User: My target is a PaRep2b domain-containing protein from Thermoproteaceae.

Target sequence: MARERAQWLKEMLLKEAEVRGKEARERLEQYFREGEMWGSVKPPIEKEVEVGGRRLKVRIEEVEAGVERGGTKEHFVVRARAKASDAEKEAAVKKEVRFYKARDGAAMGYVNIHAGAEGGREADYARTAALLKALGIEKWSRKEKQILLKGGALDALMRLEPVCRALGLCR

Starting 65-residue minibinder: MSKLIDIILKALDKSPAYRRPFWEVVKSPKGPDSPEVKEIRSKLPLKAQKALLAFSRAAEKALSQ

In silico complex, binder last:
């Protein structure tokens, strides 16, 4: 049987990437896997995550995303509303993950953590970390008042249908 | 062909904005000259457009054999 056009193109690309080297083929395969996952995840989302040695169940109930302009800055903002729970209690988590372009054009991100939040800054950090892991963000730098995210964090969020749509990358 | 794959990978490394159009071209059942595929491919940087078109034409030749 004749192969489908798409199958032949994919095979040609993978074959040539393998001629280039195993790392090139692996990068291309990763991009194909990413493409299959874009916009594939819709709220509500439930995940179990670990933060500070504690297992938490995070239920992300809503995600909204879009460009916001305030003052002289433009941000791409991802708002998530969730609940994080363990065996004893449940807490609401509502956070805004904000992305901006650095001078070199890379997307950089941040999330504020507040001393005035319930349980103080450490509790707010723990809830925020749980939310970020549930959203698919695994790495960050913690500062006193913020969590800082590298541009790859936005890539991780593209699995979420509202984020993918707001970026114009999904229908 | 190996030089062309480097051009494509370089574009994909730069931005997710190029990864989705690339993926859509690769997954499309339509030929490289169809209006739909042309429109999608045009979202890529010009060098990557040309490189992907070269692969698309090679795949069409293979399909016709």
């Amino acid at each position: 049987m004749a192969r489908e056009r798409a199958q032949w193109l994919k095979e040609m690309l993978l074959k040539e990437a393998e001629v280039r080297g195993k790392e090139a083929r692996e990068r291309l395969e990763q991009y194909f896997r990413e493409g299959e996952m874009w916009g594939s995840v819709k709220p509500p989302i439930e995940k179990e995550v670990e933060v500070g040695g504690r297992r938490l169940k995070v239920r992300i109930e809503e995600v909204e995303a879009g460009v916001e302009r305030g003052g002289t800055k433009e941000h791409f903002v991802v708002r998530a509303r969730a609940k994080a729970s363990d065996a004893e209690k449940e807490a609401a988590v509502k956070k805004e993950v904000r992305f901006y372009k650095a001078r070199d054009g890379a997307a950089m991100g941040y999330v504020n953590i507040h001393a005035g939040a319930e349980g103080g800054r450490e509790a707010d950090y723990a809830r925020t970390a749980a939310l970020l892991k549930a959203l698919g963000i695994e790495k960050w730098s913690r500062k006193e008042k913020q969590i800082l995210l590298k541009g790859g964090a936005l890539d991780a969020l593209m699995r979420l249908e509202p984020v993918c749509r707001a970026l114009g990358l999904c229908r | 062909m190996s030089k062309l794959i480097d051009i494509i990978l370089k574009a994909l490394d730069k931005s997710p904005a190029y990864r989705r159009p690339f993926w859509e071209v690769v997954k499309s059942p339509k030929g490289p000259d169809s209006p739909e595929v042309k429109e999608i491919r045009s979202k890529l940087p010009l060098k990557a457009q040309k490189a992907l078109l070269a692969f698309s034409r090679a795949a069409e030749k293979a399909l016709s054999q």

What is the site like?

Expert: It is mostly helical. Target W8, L9, M12, L13, L28, Y31, F32 and W38 offer hydrophobic surface, among charged residues such as R5, E16, R20, R27 and D155. All structures and outcomes here are computed predictions, judged at the interface, rather than measurements.

User: The first round makes L12A and W23L. Binder L12 rests on target Y31, and W23 on target F32, G35 and E36. Does predicted affinity go up or down?

Expert: Up, so this becomes the parent sequence. A12 still touches target Y31, while L23 meets target Y31, F32, E34 and W38. Binder R20 gains a salt bridge to target D155. Smaller side chains may let the helices settle closer, though neither substitution is tested alone.

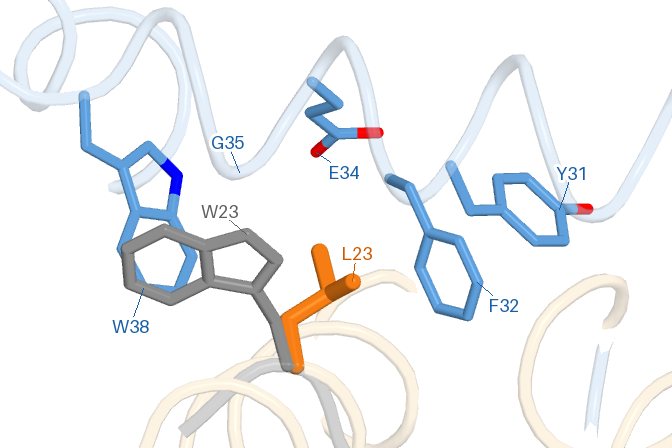
W23L near target Y31, F32 and W38, old binder overlaid on the new pose, with the old side chain gray, the new orange and target residues blue. Each close-up shows one of several predicted models, with close polar atoms joined by dashes; only those that persist from model to model count as bonds in the text.

User: Binder R20 touches target W38 and M158 besides D155, and A62 touches target W8. Any modelled penalty from R20L with A62V?

Expert: Yes, a large one. L20 keeps the hydrophobic contacts and adds target L169, and V62 stays on target W8. Losing arginine's charge may matter, although binder R19 now pairs with target D155.

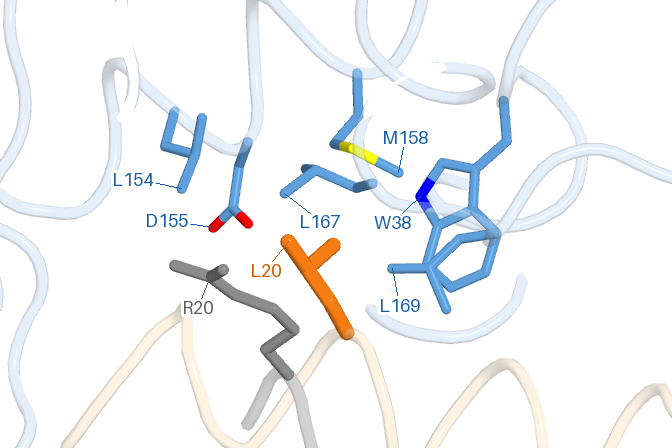
R20L with target W38, D155, M158 and L169.

User: Binder V26 lies against target K10 and F32, and A59 against target W8 and L9. How is predicted binding affected by V26A and A59L?

Expert: Very negatively. A26 loses target K10, while L59 adds target R5 and M12. Binder P29 loses its backbone hydrogen bond to target R5, so the bulkier leucine may displace its surroundings.

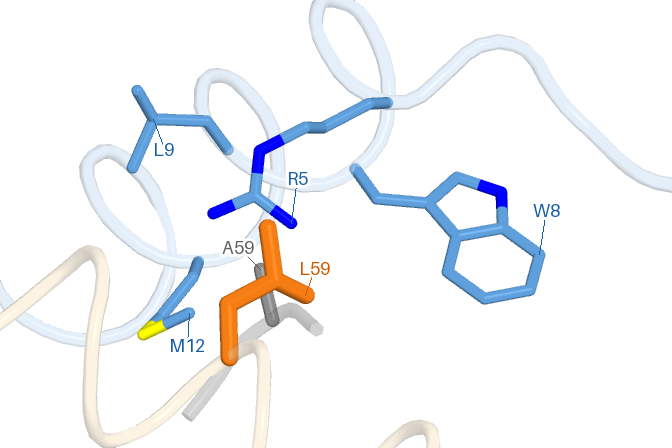
A59L with target R5, W8, L9 and M12.

User: Binder G31 only grazes target R5, and S56 target L9. Which way do G31W and S56F push predicted affinity?

Expert: Far down. No reliable bound arrangement emerges. The rings may not fit, or the binder's loop may need glycine's flexibility.

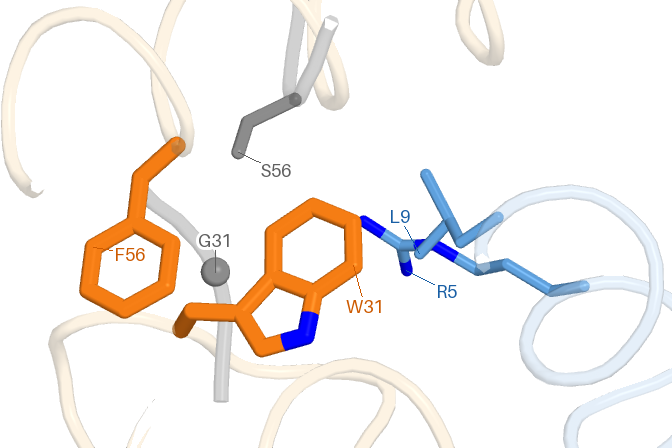
G31W and S56F with target R5 and L9.

User: Next come P16R, E24Q and K61E. Binder P16 brushes target D155, E24 touches target W38 and L169, and K61 has no lasting contact. Any predicted penalty?

Expert: None; it's a bonus, and all three enter the parent sequence. R16 forms a salt bridge with target D155, Q24 adds a hydrogen bond to target G168's backbone, and E61 stays clear. The new polar bonds plausibly explain the gain.

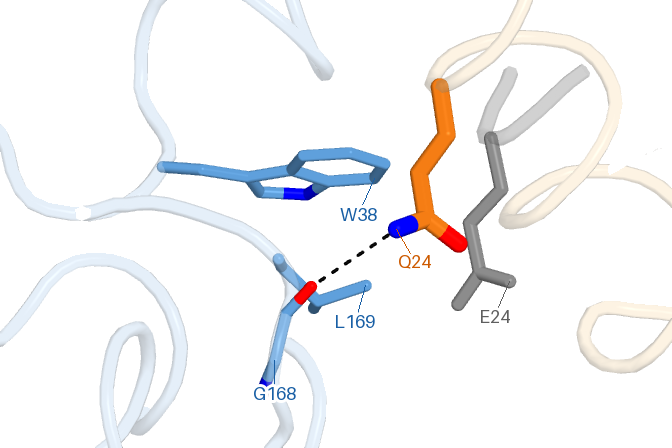
E24Q with target W38, G168 and L169.

User: Binder M1 rests on target E16, and R20 still meets target W38, M158 and D155. What do M1L and R20E do to modelled binding?

Expert: They weaken it sharply. L1 scarcely reaches target E16. E20 keeps target W38 but puts a negative charge near target D155, probably turning attraction into repulsion.

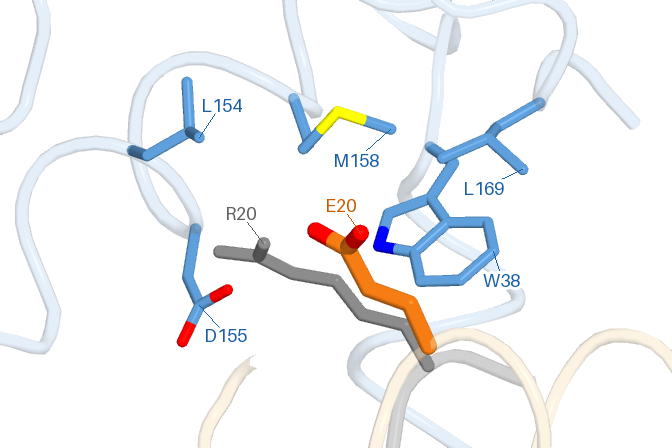
R20E with target W38, D155 and M158.

User: Binder D6 forms a salt bridge with target R20, while binder R16 and R20 both pair with target D155. Do D6M, R16K and R20L raise or lower predicted affinity?

Expert: They lower it. K16 preserves its salt bridge, but M6 and L20 cannot, and L20 touches only target W38. Lost charge pairing is a likely cause.

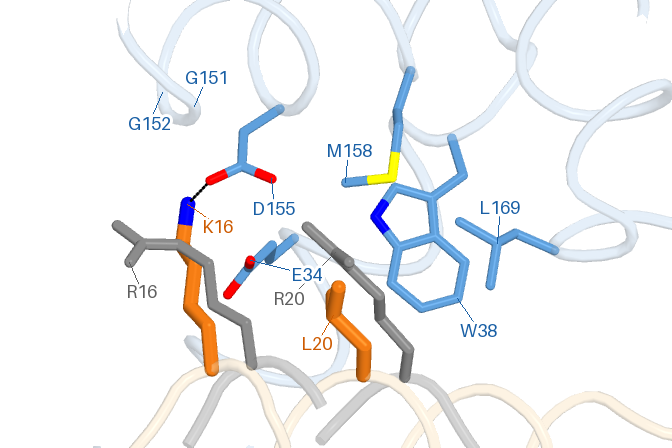
R20L and R16K with target W38, D155 and M158.

User: Binder S28 and G31 lightly touch target A6 and R5, respectively, and E60 pairs with target R5. Any computed penalty from S28T, G31I and E60V?

Expert: Yes, a heavy one, with no dependable pose. Binder G31 is again replaced in a variant the model cannot place, which suggests the loop needs it without proving so.

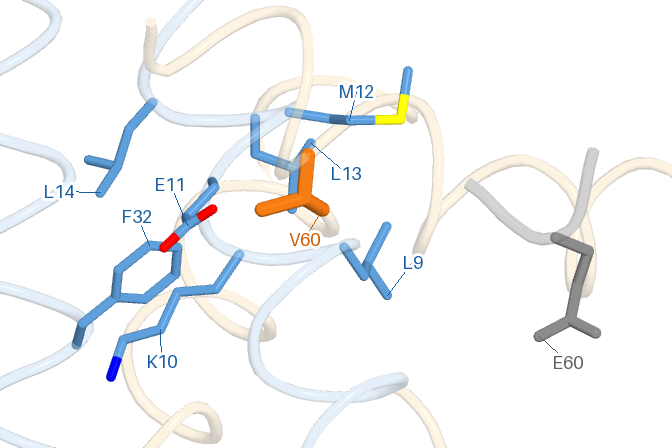
E60V, overlaid on the earlier design's pose, with target L9, M12 and L13.

User: Binder F22 contacts target L13, L28 and F32; L23 contacts target Y31, F32 and W38; A59 contacts target W8 and L9. How do F22R, L23I and A59I affect predicted binding?

Expert: Very badly; the model finds no trustworthy pose. Arginine would bring charge into a hydrophobic patch, and the branched isoleucines may fit poorly.

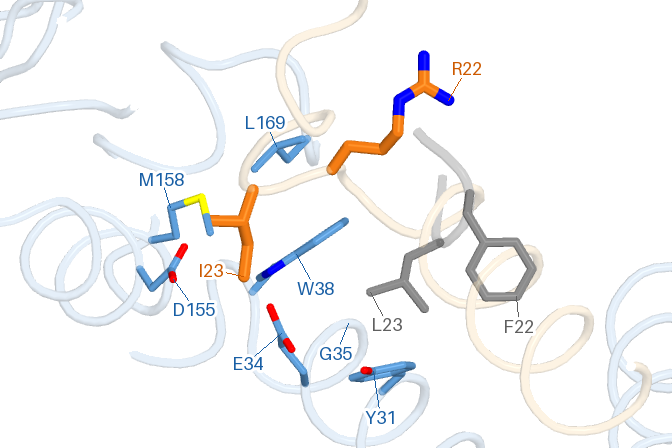
F22R and L23I, overlaid on the earlier design's pose, with target Y31, E34 and W38.

User: Binder A12 touches target Y31, L23 sits among the aromatic rings, and P29 meets target A2 and R5. Is expected affinity higher or lower with A12E, L23S and P29L?

Expert: Much lower, again without a credible pose. Serine probably gives up hydrophobic packing, though the added charge or lost proline could also be responsible.

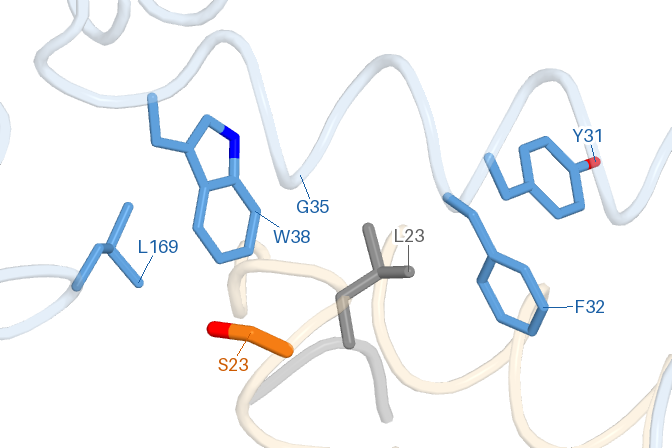
L23S, overlaid on the earlier design's pose, with target Y31, F32 and W38.

User: Binder L4 and S64 make no consistent target contact. Do L4E and S64K carry a predicted penalty?

Expert: None to speak of, and no bonus either, so the parent sequence stays. Both new side chains remain off the interface, which probably explains the tolerance, although a few contacts elsewhere fade.

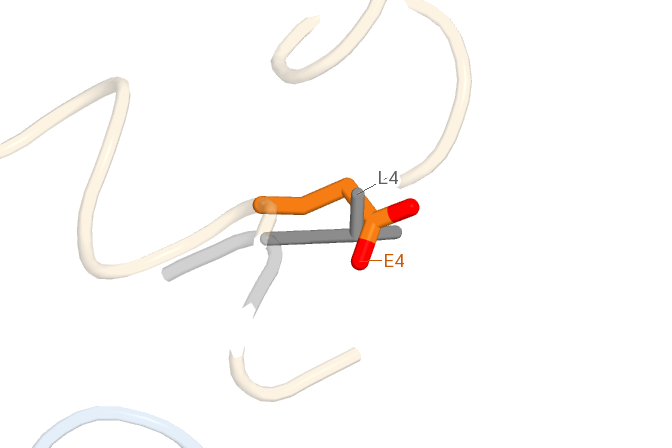
L4E, with no target residue near enough to draw.

User: Binder D6 pairs with target R20, R16 with target D155, and S28 grazes target A6. How does modelled binding respond to D6E, R16H and S28D?

Expert: It suffers greatly. E6 retains the salt bridge, D28 brushes target R5, and H16 offers target D155 a hydrogen bond instead of a charge pair. Mostly neutral histidine may suit that acid less, but the contacts hardly explain so large a drop.

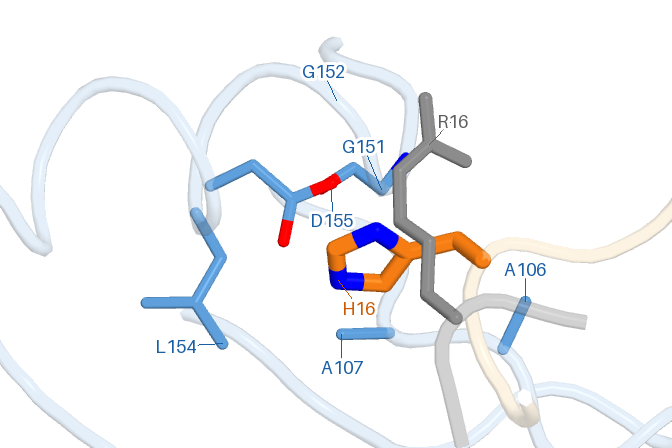
R16H with target G151, G152 and D155.

User: Binder R19 touches target Y31 and pairs with target E34, P21 has no regular contact, and A58 touches target M12. Do R19K, P21A and A58K move predicted affinity up or down?

Expert: Up, and the parent sequence takes all three. K19 and K58 keep the same partners and A21 stays away, so contacts don't explain it. Replacing proline may steady the binder's second helix.

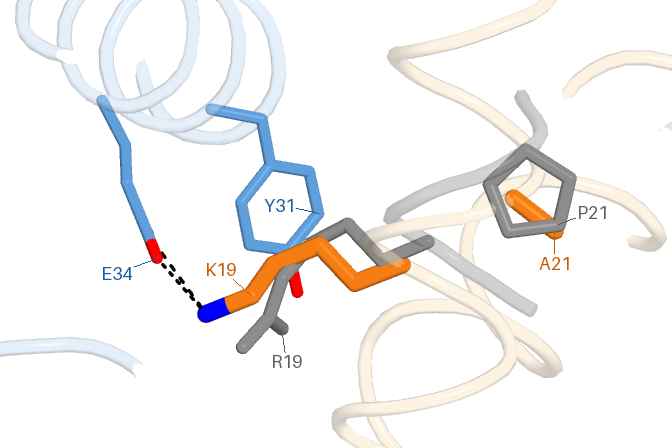
R19K and P21A with target Y31 and E34.

User: Binder A12 rests on target Y31, R20 now on target W38 and M158, and L63 on target E4 and R5. Any predicted cost to A12H, R20K and L63Y?

Expert: Yes, a steep one. H12 keeps target Y31, K20 trades target M158 for L169 and a hydrogen bond to G168's backbone, and Y63 adds target W8. Binder I5 loses target L13 and R20, so the bulkier rings may shift the binder.

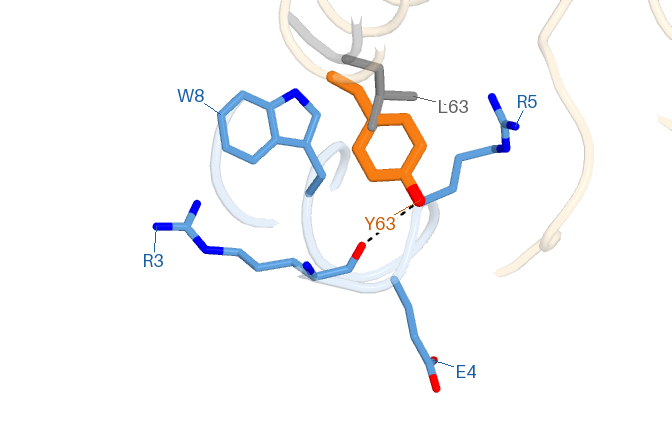
L63Y with target E4, R5 and W8, the old binder overlaid on the new pose.

User: Binder K27 touches target W38 and hydrogen-bonds to target G35's backbone, while E60 pairs with target R5. How is computed binding affected by K27N and E60K?

Expert: It isn't, really, and the parent sequence stands. N27 hydrogen-bonds to target K10 instead, and K60 loses steady contact. That salt bridge seems dispensable, unless N27 compensates.

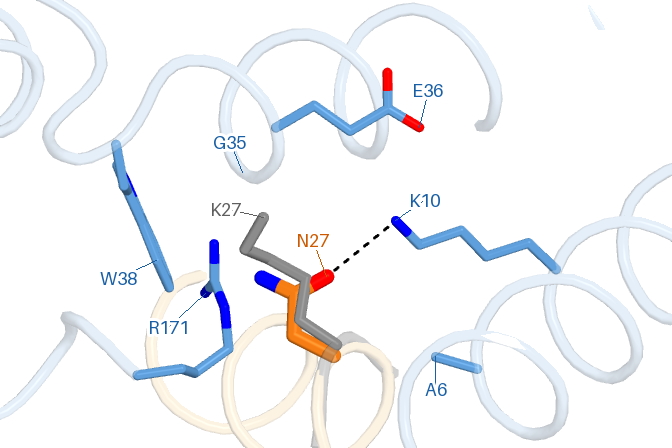
K27N with target K10, G35 and W38.

User: Binder L9 contacts target A24, L28 and Y31; D13 bonds with target R27 and Y31; R16 meets target G151, G152 and D155. Where do L9N, D13N and R16M send predicted affinity?

Expert: Far down. N9 touches only target R27, N13 hardly reaches target Y31, and M16 lies against target L154 and D155 without a charge. Lost packing and salt bridges probably both contribute.

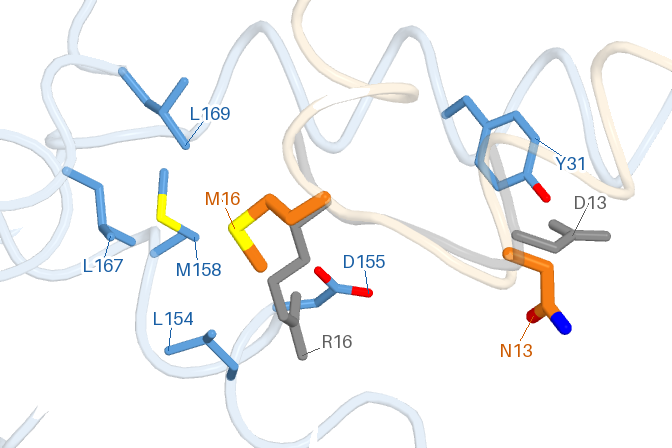
R16M and D13N with target Y31, L154 and D155, the old binder overlaid on the new pose.

User: Which design comes out best overall?

Expert: The one combining L12A, W23L, P16R, E24Q, K61E, R19K, P21A and A58K. It is predicted to bind far better than the start, with a confidently modelled interface.

Final sequence: MSKLIDIILKAADKSRAYKRAFLQVVKSPKGPDSPEVKEIRSKLPLKAQKALLAFSRKAEEALSQ

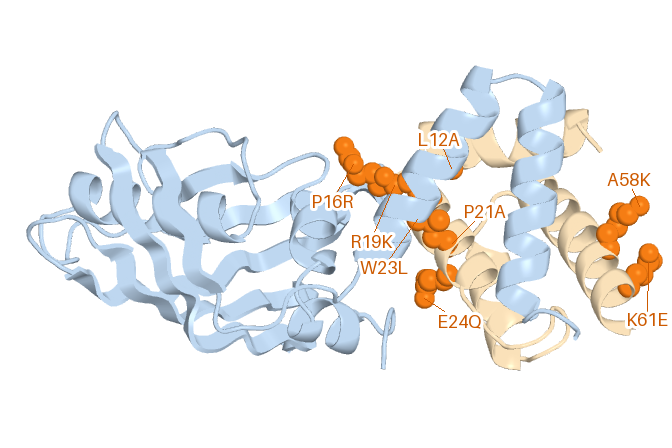
The final complex, target pale blue and binder pale orange, with side chains that differ from the start as orange spheres.

User: What does this target want from a binder?

Expert: Substitutions come in groups, so single-position preferences are inferences. The predictions favor hydrophobic binder residues I5, L9, F22, L23 and V26 along target L13, L28, Y31, F32 and W38, with small alanines at binder 12 and 59. Around these, they favor acids at binder 6 and 13 facing target R20 and R27, arginine at binder 16 facing target D155, and lysine at binder 19 facing target E34. Binder 20 does best as arginine, lying on target W38 and M158, with Q24 nearby.

Binder 4, 27, 60 and 64 appear more forgiving. The predictions argue against bulk at binder 31 and 59, polar replacements at binder 9, 22 and 23, and negative charge beside target D155.